Designing a nanobody against a bacterial DUF2493 protein

The target is a bacterial DUF2493 domain-containing protein: MSGEQELYWKRNSTKSEGLTIAVVGPRTIKGRNAVLGLLERVNRHKSIAALVHGGTPGPELFAAQWAAEKGLRVACCAADWVTHQELGAVERNRRMIEHYQPDGVIVFSGAVFGDDLAARAGAAKIPVMRPALPQGA

The starting nanobody, numbered sequentially rather than by an antibody scheme: QVQLQESGGGLVQAGGSLRLSCAASGNYSRINVMGWYRQAPGKEREFVAGILDDDTFYADSVKGRFTISRDNAKNTVYLQMNSLKPEDTAVYYCAALEFAPRRFYWGQGTQVTVSS

Predicted complex (target, then binder):
């Protein structure tokens, strides 16, 4: 699963003009408008060509749906271990940086080990945004 | 297949220290994430500490008191537990994550009991 997807990503990602943005966030049903508004604002400043997310319901899937509706490349870099997410989340964070090489990372507050992803992005000199989700939208 | 064997548990007074060990055997060439979980009576199993290559990470409740480390020559992961509290009483399980195929391995657990 991940190996074939990662090979496809490397083959195609260096040929696109625009940003690759990685998004992680908490499990939630709230905040869709805030996530979409942020992504629209980023996209207006510099085009987004690709979106990488972890598959968690909430901001990650809102972002994935937004990107798919715009015809952007979308990749799911999942942690996959539902009951014991912590080891999987940190392993996923490493893959998200090393394999997908995003130009920017958005860490919504409440993401499991989101601080670890932000630290890894910082060490790789990748810009990080740390938005909060509003309570209603 | 990978087998995990914990050791080093026991009874200790509050404020004391213990060092847990987890030896990995079998086909562990695709294991690069290992860690510790614990389960107190009547509670769900919870994350304690993990190590991905040389990167360590911890649950908030143990930061500053517990240290995870690895000896690659022995394929062994350690959990140094200092300043132990009665709340740390639990069965401690070693865990390992394999990438391909994706598998999560558990040890059998080792009991840690911290008396007040």
């Amino acid at each position: 699963m991940s190996g074939e997807q990662e090979l496809y990503w490397k083959r195609n990602s260096t040929k696109s003009e625009g940003l690759t943005i990685a998004v992680v966030g908490p499990r939630t049903i709230k905040g869709r408008n805030a996530v979409l508004g942020l992504l629209e604002r980023v996209n207006r400043h510099k085009s987004i060509a690709a979106l990488v997310h972890g598959g968690t319901p909430g901001p990650e899937l809102f972002a994935a749906q937004w990107a798919a509706e715009k015809g952007l490349r979308v990749a799911c870099c999942a942690a996959d271990w539902v009951t014991h997410q912590e080891l999987g989340a940190v392993e996923r964070n490493r893959r998200m940086i090393e394999h997908y090489q995003p130009d920017g990372v958005i860490v919504f507050s409440g993401a499991v080990f989101g601080d670890d992803l932000a630290a890894r992005a910082g060490a790789a000199k990748i810009p990080v945004m740390r938005p909060a989700l509003p309570q209603g939208a | 297949q990978v087998q995990l064997q914990e050791s080093g548990g026991g009874l200790v007074q509050a404020g004391g220290s213990l060092r847990l060990s987890c030896a990995a055997s079998g086909n562990y060439s695709r294991i690069n994430v290992m860690g510790w979980y614990r389960q107190a009576p009547g509670k769900e199993r919870e994350f304690v500490a993990g190590i991905l290559d040389d990167d360590t990470f911890y649950a908030d409740s143990v930061k500053g008191r517990f240290t995870i480390s690895r000896d690659n020559a022995k394929n062994t992961v350690y959990l140094q537990m200092n300043s132990l509290k009665p709340e740390d009483t639990a069965v401690y399980y070693c865990a390992a994550l394999e990438f391909a195929p994706r598998r999560f391995y558990w040890g059998q657990g080792t009991q840690v009991t911290v008396s007040s």

All structures and effects described here come from computation, and none has been measured in an experiment.

The first step changes the binder by D53->Q in CDR2, with A95->I and F104->V in CDR3. The variant ranks far worse than the starting design. Binder D53 had formed a salt bridge with target R94, F104 had rested against target W81 and L87, and A95 had only grazed L87. Glutamine cannot supply the lost charge, but the variant has no reliable placement on the target, so the cause stays open.

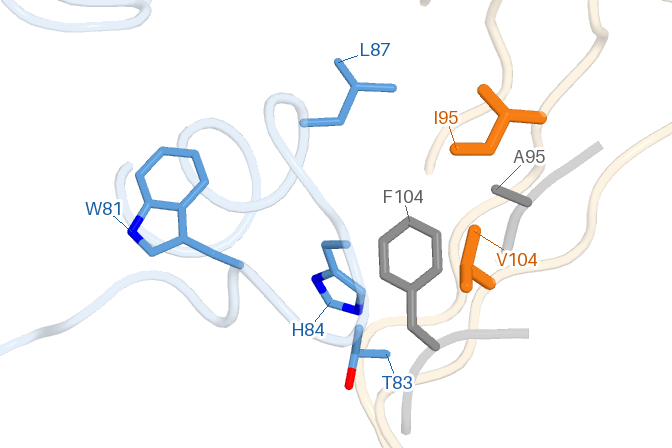
F104->V and A95->I near target W81, H84 and L87, with old side chains in gray, new ones in orange and target residues in blue. The close-ups each come from a single predicted structure, whose polar contacts are dashed; the discussion ignores those that don't recur across predictions.

Again from the starting design, V33->W and M34->W in CDR1 accompany F99->H in CDR3. The modelled interaction gets much weaker, and no dependable complex emerges. Binder V33 had fitted against target L87 and E91, F99 had also met E91, and M34 had hardly reached L87. Tryptophan may be too large for the space that valine occupies.

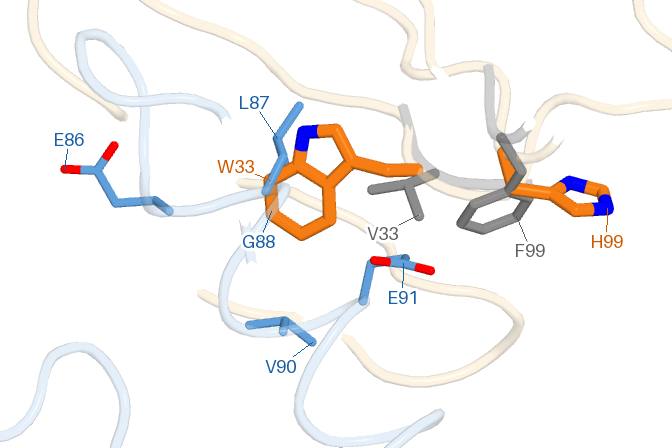
V33->W and F99->H, overlaid on the earlier pose beside target L87, V90 and E91.

The next step combines G35->A in CDR1 with L97->I and R102->Y in CDR3, and is predicted to be very harmful. Binder G35 had lain at the edge of target L87, L97 against target W81 and E91, and R102 in a salt bridge with target D80. Tyrosine drops that charge and isoleucine branches closer to the backbone. Either could matter, though the new contacts cannot be assigned.

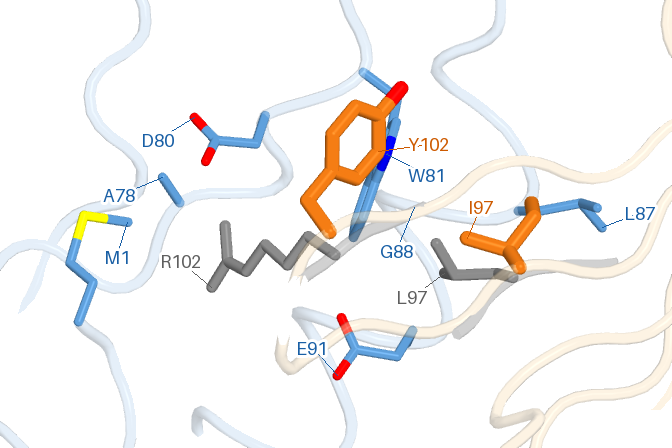
R102->Y and L97->I, superimposed on the earlier pose near target D80, W81, L87 and E91.

With D53->F and A95->T, the design ranks far below the running best and has no well-defined binding mode. Phenylalanine cannot replace the salt bridge to target R94, while threonine puts a branched, polar group close to the hydrophobic target L87.

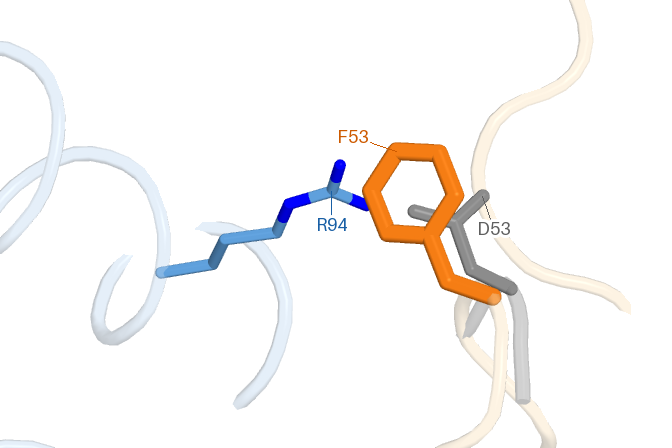
D53->F, placed on the earlier pose next to target R94.

Pairing L52->V in CDR2 with L97->F greatly weakens the modelled interaction. Binder L52 had covered target V90, E91 and R94, and L97 had met target W81 and E91. Both replacements remain hydrophobic, which suggests that shape matters at one or both sites, although there is no trustworthy pose in which to check this.

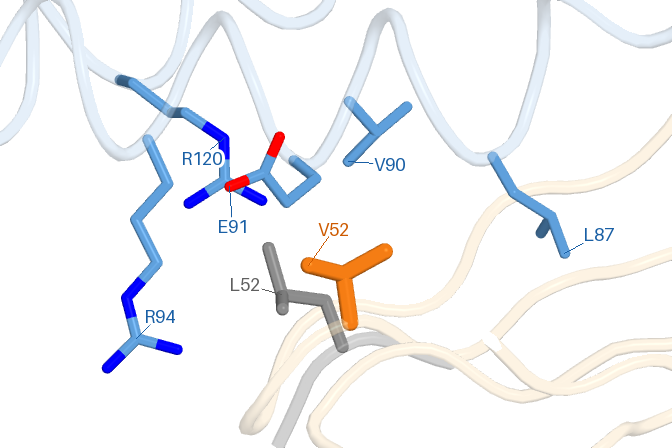
L52->V, overlaid on the earlier pose among target V90, E91 and R94.

A step carrying L52->R, D53->Y and R102->N ranks far worse, leaving the binder's placement uncertain. It removes the charges that paired with target R94 and D80. It also sets an arginine where leucine had touched target R94, so repulsion may add to the loss.

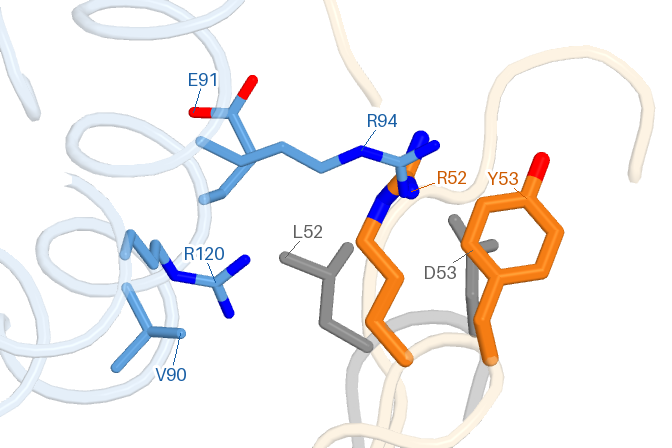
L52->R and D53->Y, shown on the earlier pose with target V90, E91, R94 and R120.

The changes F99->R and F104->Y, both in CDR3, are predicted to be helpful, and this variant becomes the running best. Where binder F99 simply lay against target E91, R99 forms a salt bridge with it, despite also touching the like-charged target R95. Binder Y104 keeps the contact with target L87, gives up target W81 and hydrogen-bonds to the backbone of target G88. Each change adds a polar interaction, and either could account for the gain.

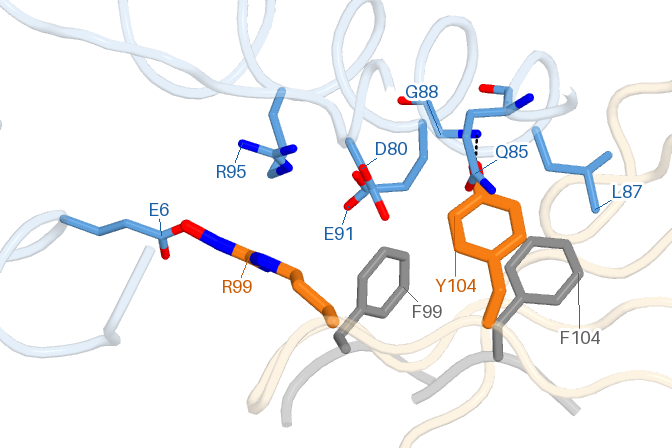
F104->Y and F99->R with target L87, G88, E91 and R95.

On that background come D55->S in CDR2 and R102->K in CDR3. The modelled interaction gets stronger, and both are carried forward. Binder S55 hydrogen-bonds to target R120 in place of a salt bridge. Binder R102 had by now paired with target E91, close to the positive target R95, whereas K102 pairs with target D80, plausibly easing repulsion. Elsewhere, binder A95 and L97 gain contact with target H84 and binder R45 loses it, so the benefit may partly reflect a wider resettling.

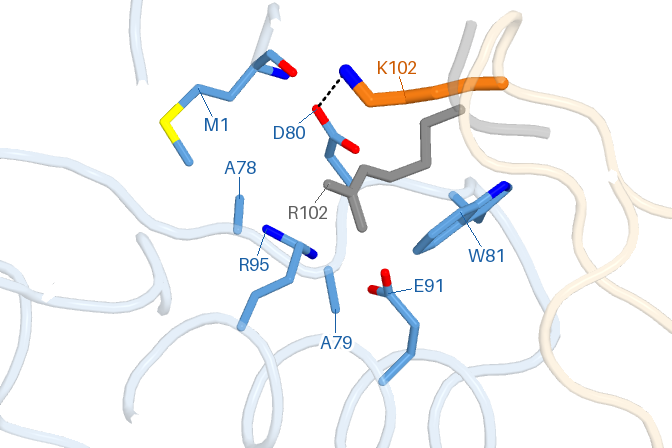
R102->K with target D80, W81, E91 and R95.

The adjacent CDR3 changes R103->I, Y104->W and Y105->R rank far worse than the running best. In that design the backbones of binder R103 and Y105 hydrogen-bond to target W81 and H84, respectively, and Y104 has shifted to lie along target V82, T83 and H84. The new side chains may disturb this close alignment, but the variant yields no credible pose.

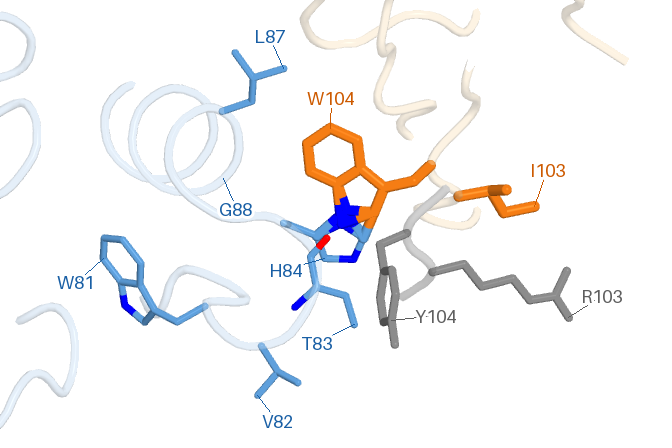
Y104->W and R103->I beside target W81, V82, T83 and H84.

Combining G35->L in CDR1 with F57->M in CDR2 is predicted to do great harm, and the complex becomes ill-defined. The ring of binder F57 had covered a hydrophobic patch of target L87, V90 and F113. Flexible methionine may cover it less well, and leucine may not fit where glycine had skirted target L87.

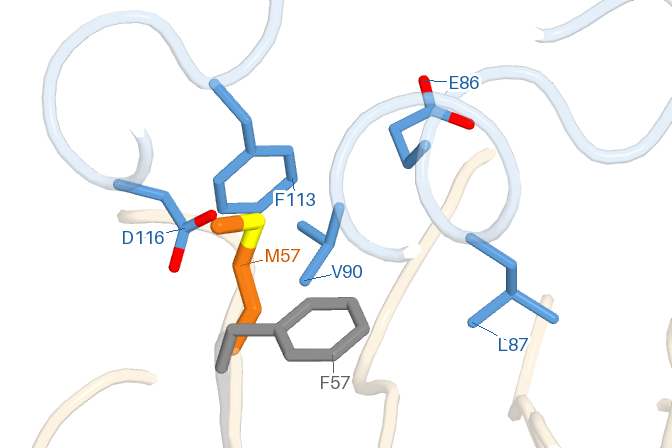
F57->M, superimposed on the earlier pose near target L87, V90 and F113.

After R99->E and R103->K, the modelled interaction is much weaker. In the running best, binder R99 now lies against target W81 and R95, without its earlier salt bridge. E99 merely brushes target E91, another acid, and K103 lacks the backbone hydrogen bond that R103 made to target W81. Binder E98 loses its backbone bond to W81 too. The charge reversal seems the likelier cause, since lysine preserves the charge at 103.

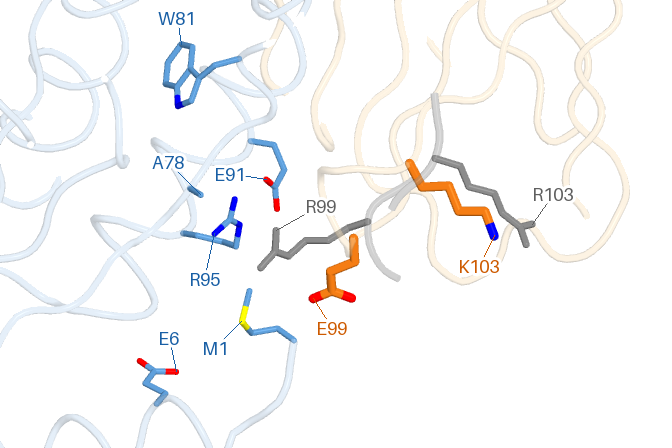
R99->E and R103->K with target W81, E91 and R95.

The step F57->W, K102->Y and R103->V ranks far worse. Binder W57 keeps the hydrophobic patch and adds a hydrogen bond to the backbone of target E86, while Y102 bonds to target R95 and the backbone of target A78. However, the salt bridge to target D80 disappears, as do the contacts of binder positions 97 and 103 with target W81. These losses apparently outweigh the new bonds.

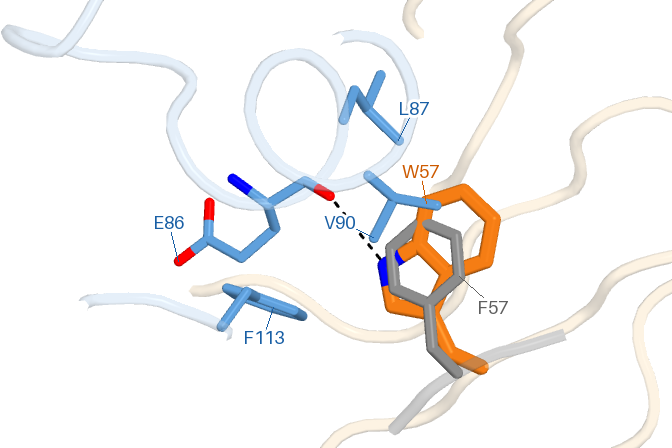
F57->W with target E86, L87, V90 and F113.

Within CDR2, G50->R and D53->N are predicted to be strongly harmful, with no settled placement for the binder. Glycine had sat just within reach of target L87, where a long, charged side chain is probably hard to accommodate. Asparagine keeps roughly the shape of aspartate but lacks its charge for pairing with target R94.

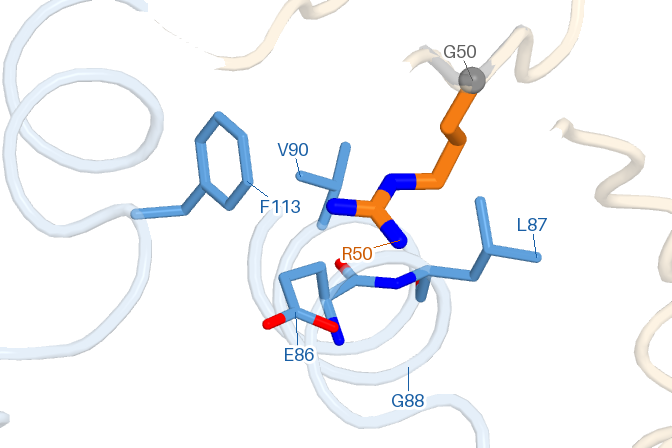
G50->R, overlaid on the earlier pose near target E86, L87, V90 and F113.

Next, Y58->L in CDR2 and A96->H in CDR3 make the modelled interaction far weaker. The old residues were marginal, Y58 near target F113 and A96 near target H84 and L87, and neither replacement holds a steady contact. Direct contacts therefore explain little. The effect may be indirect, as binder S55 loses its bond to target R120 and binder F57 slips off target L87.

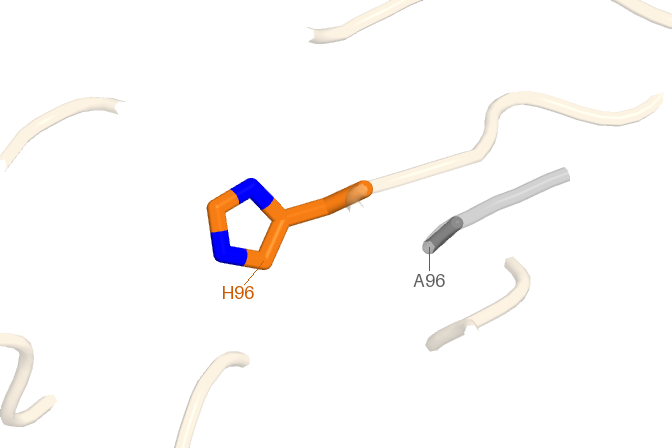
A96->H, with no target residue near enough to be drawn.

The changes G35->P, G50->P and A95->P, one in each CDR, rank far worse and give no reliable complex. The binder glycines had bordered target L87, and A95 had touched target H84. Proline restricts the backbone and removes its amide hydrogen, so it may distort the strands that support the binding face.

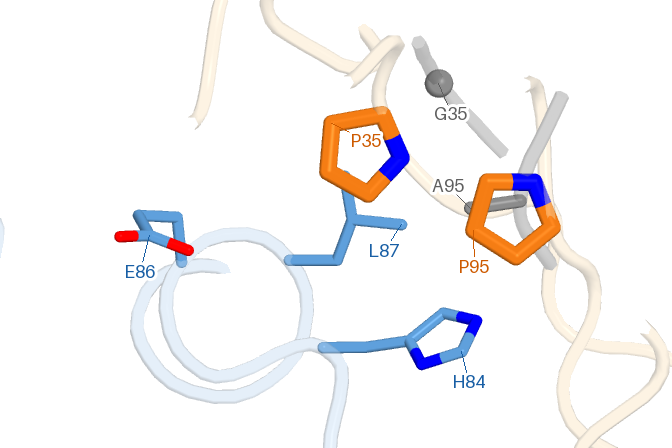
A95->P and G35->P, placed on the earlier pose beside target H84, E86 and L87.

A step joining S55->H, R103->K and Y104->A ranks better and becomes the running best. Binder H55 hydrogen-bonds to target D116, where serine had bonded to target R120. K103 retains the backbone bond to target W81, so lysine itself is tolerated here. A104 keeps contact with target H84 while giving up target V82 and T83, suggesting that the aromatic ring is dispensable in this setting. The gain cannot be assigned to any single change.

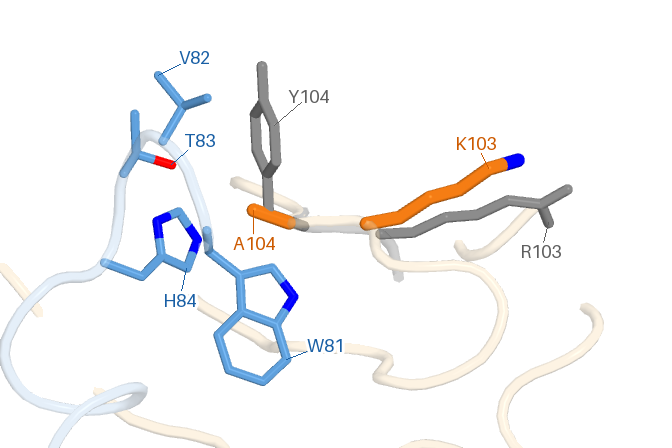
Y104->A and R103->K along target W81, V82, T83 and H84.

Applied to this design, L52->W and L97->F are predicted to be very harmful. Binder L52 had fitted against target V90 and R94, and L97 among target W81, H84 and L87. The variant cannot be placed with confidence, but larger, rigid rings may crowd sites that suit leucine.

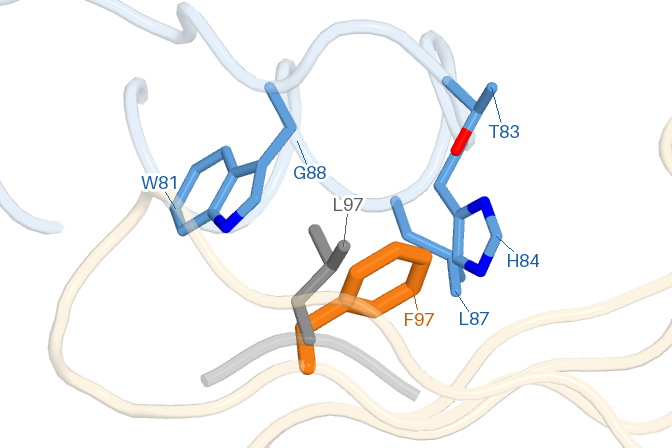
L97->F, superimposed on the earlier pose among target W81, H84 and L87.

With L52->G and R99->G, the modelled interaction weakens sharply. Binder G52 makes a backbone hydrogen bond to target R120 but leaves target V90 and R94 without the leucine's cover. G99 scarcely reaches target W81, and binder E98 and K103 lose their backbone bonds to that residue. Lost packing and greater loop flexibility are both plausible causes.

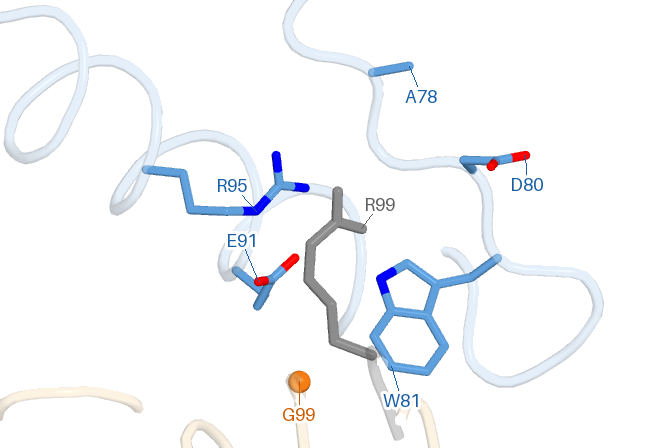
R99->G with target D80, W81, E91 and R95.

The best design overall carries D55->H, F99->R, R102->K, R103->K and F104->A, and ranks far better than the start, with a confidently predicted interface. Its sequence is: QVQLQESGGGLVQAGGSLRLSCAASGNYSRINVMGWYRQAPGKEREFVAGILDDHTFYADSVKGRFTISRDNAKNTVYLQMNSLKPEDTAVYYCAALERAPKKAYWGQGTQVTVSS

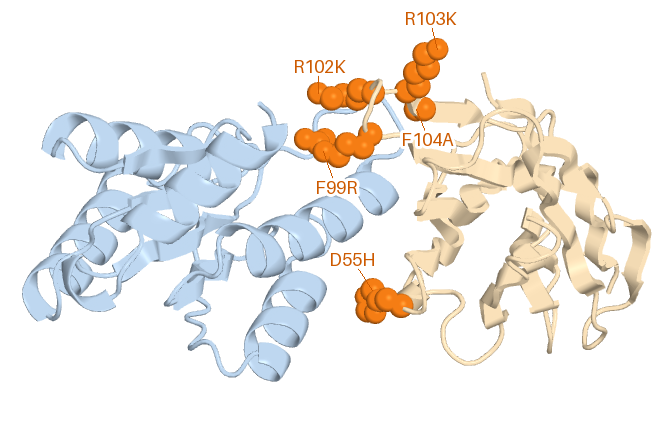
The whole final complex, with the target in pale blue, the binder in pale orange and side chains that differ from the start as orange spheres.

The predictions favor a binder that surrounds target L87 with hydrophobic and aromatic side chains, here V33, Y37, F47, F57 and L97. Binder F47 and F57 extend this cover to target F113, L52 and F57 to target V90, and framework Y37 hydrogen-bonds to target E86. Along target W81 and H84, the favored design uses backbone hydrogen bonds from binder positions 98, 103 and 105, supported by packing from L97, A104 and W106.

Around this core, the predictions favor an acid at binder position 53 for target R94, lysine at 102 for target D80, a hydrogen-bonding residue such as histidine at 55 for target D116, and arginine at 99 lying against target W81. Because the changes always come in groups, the cautions for individual positions are inferences. They argue against removing the charge at 53, reshaping the leucines at 52 and 97, placing glutamate or glycine at 99, and putting bulk or proline at the small positions 35, 50 and 95.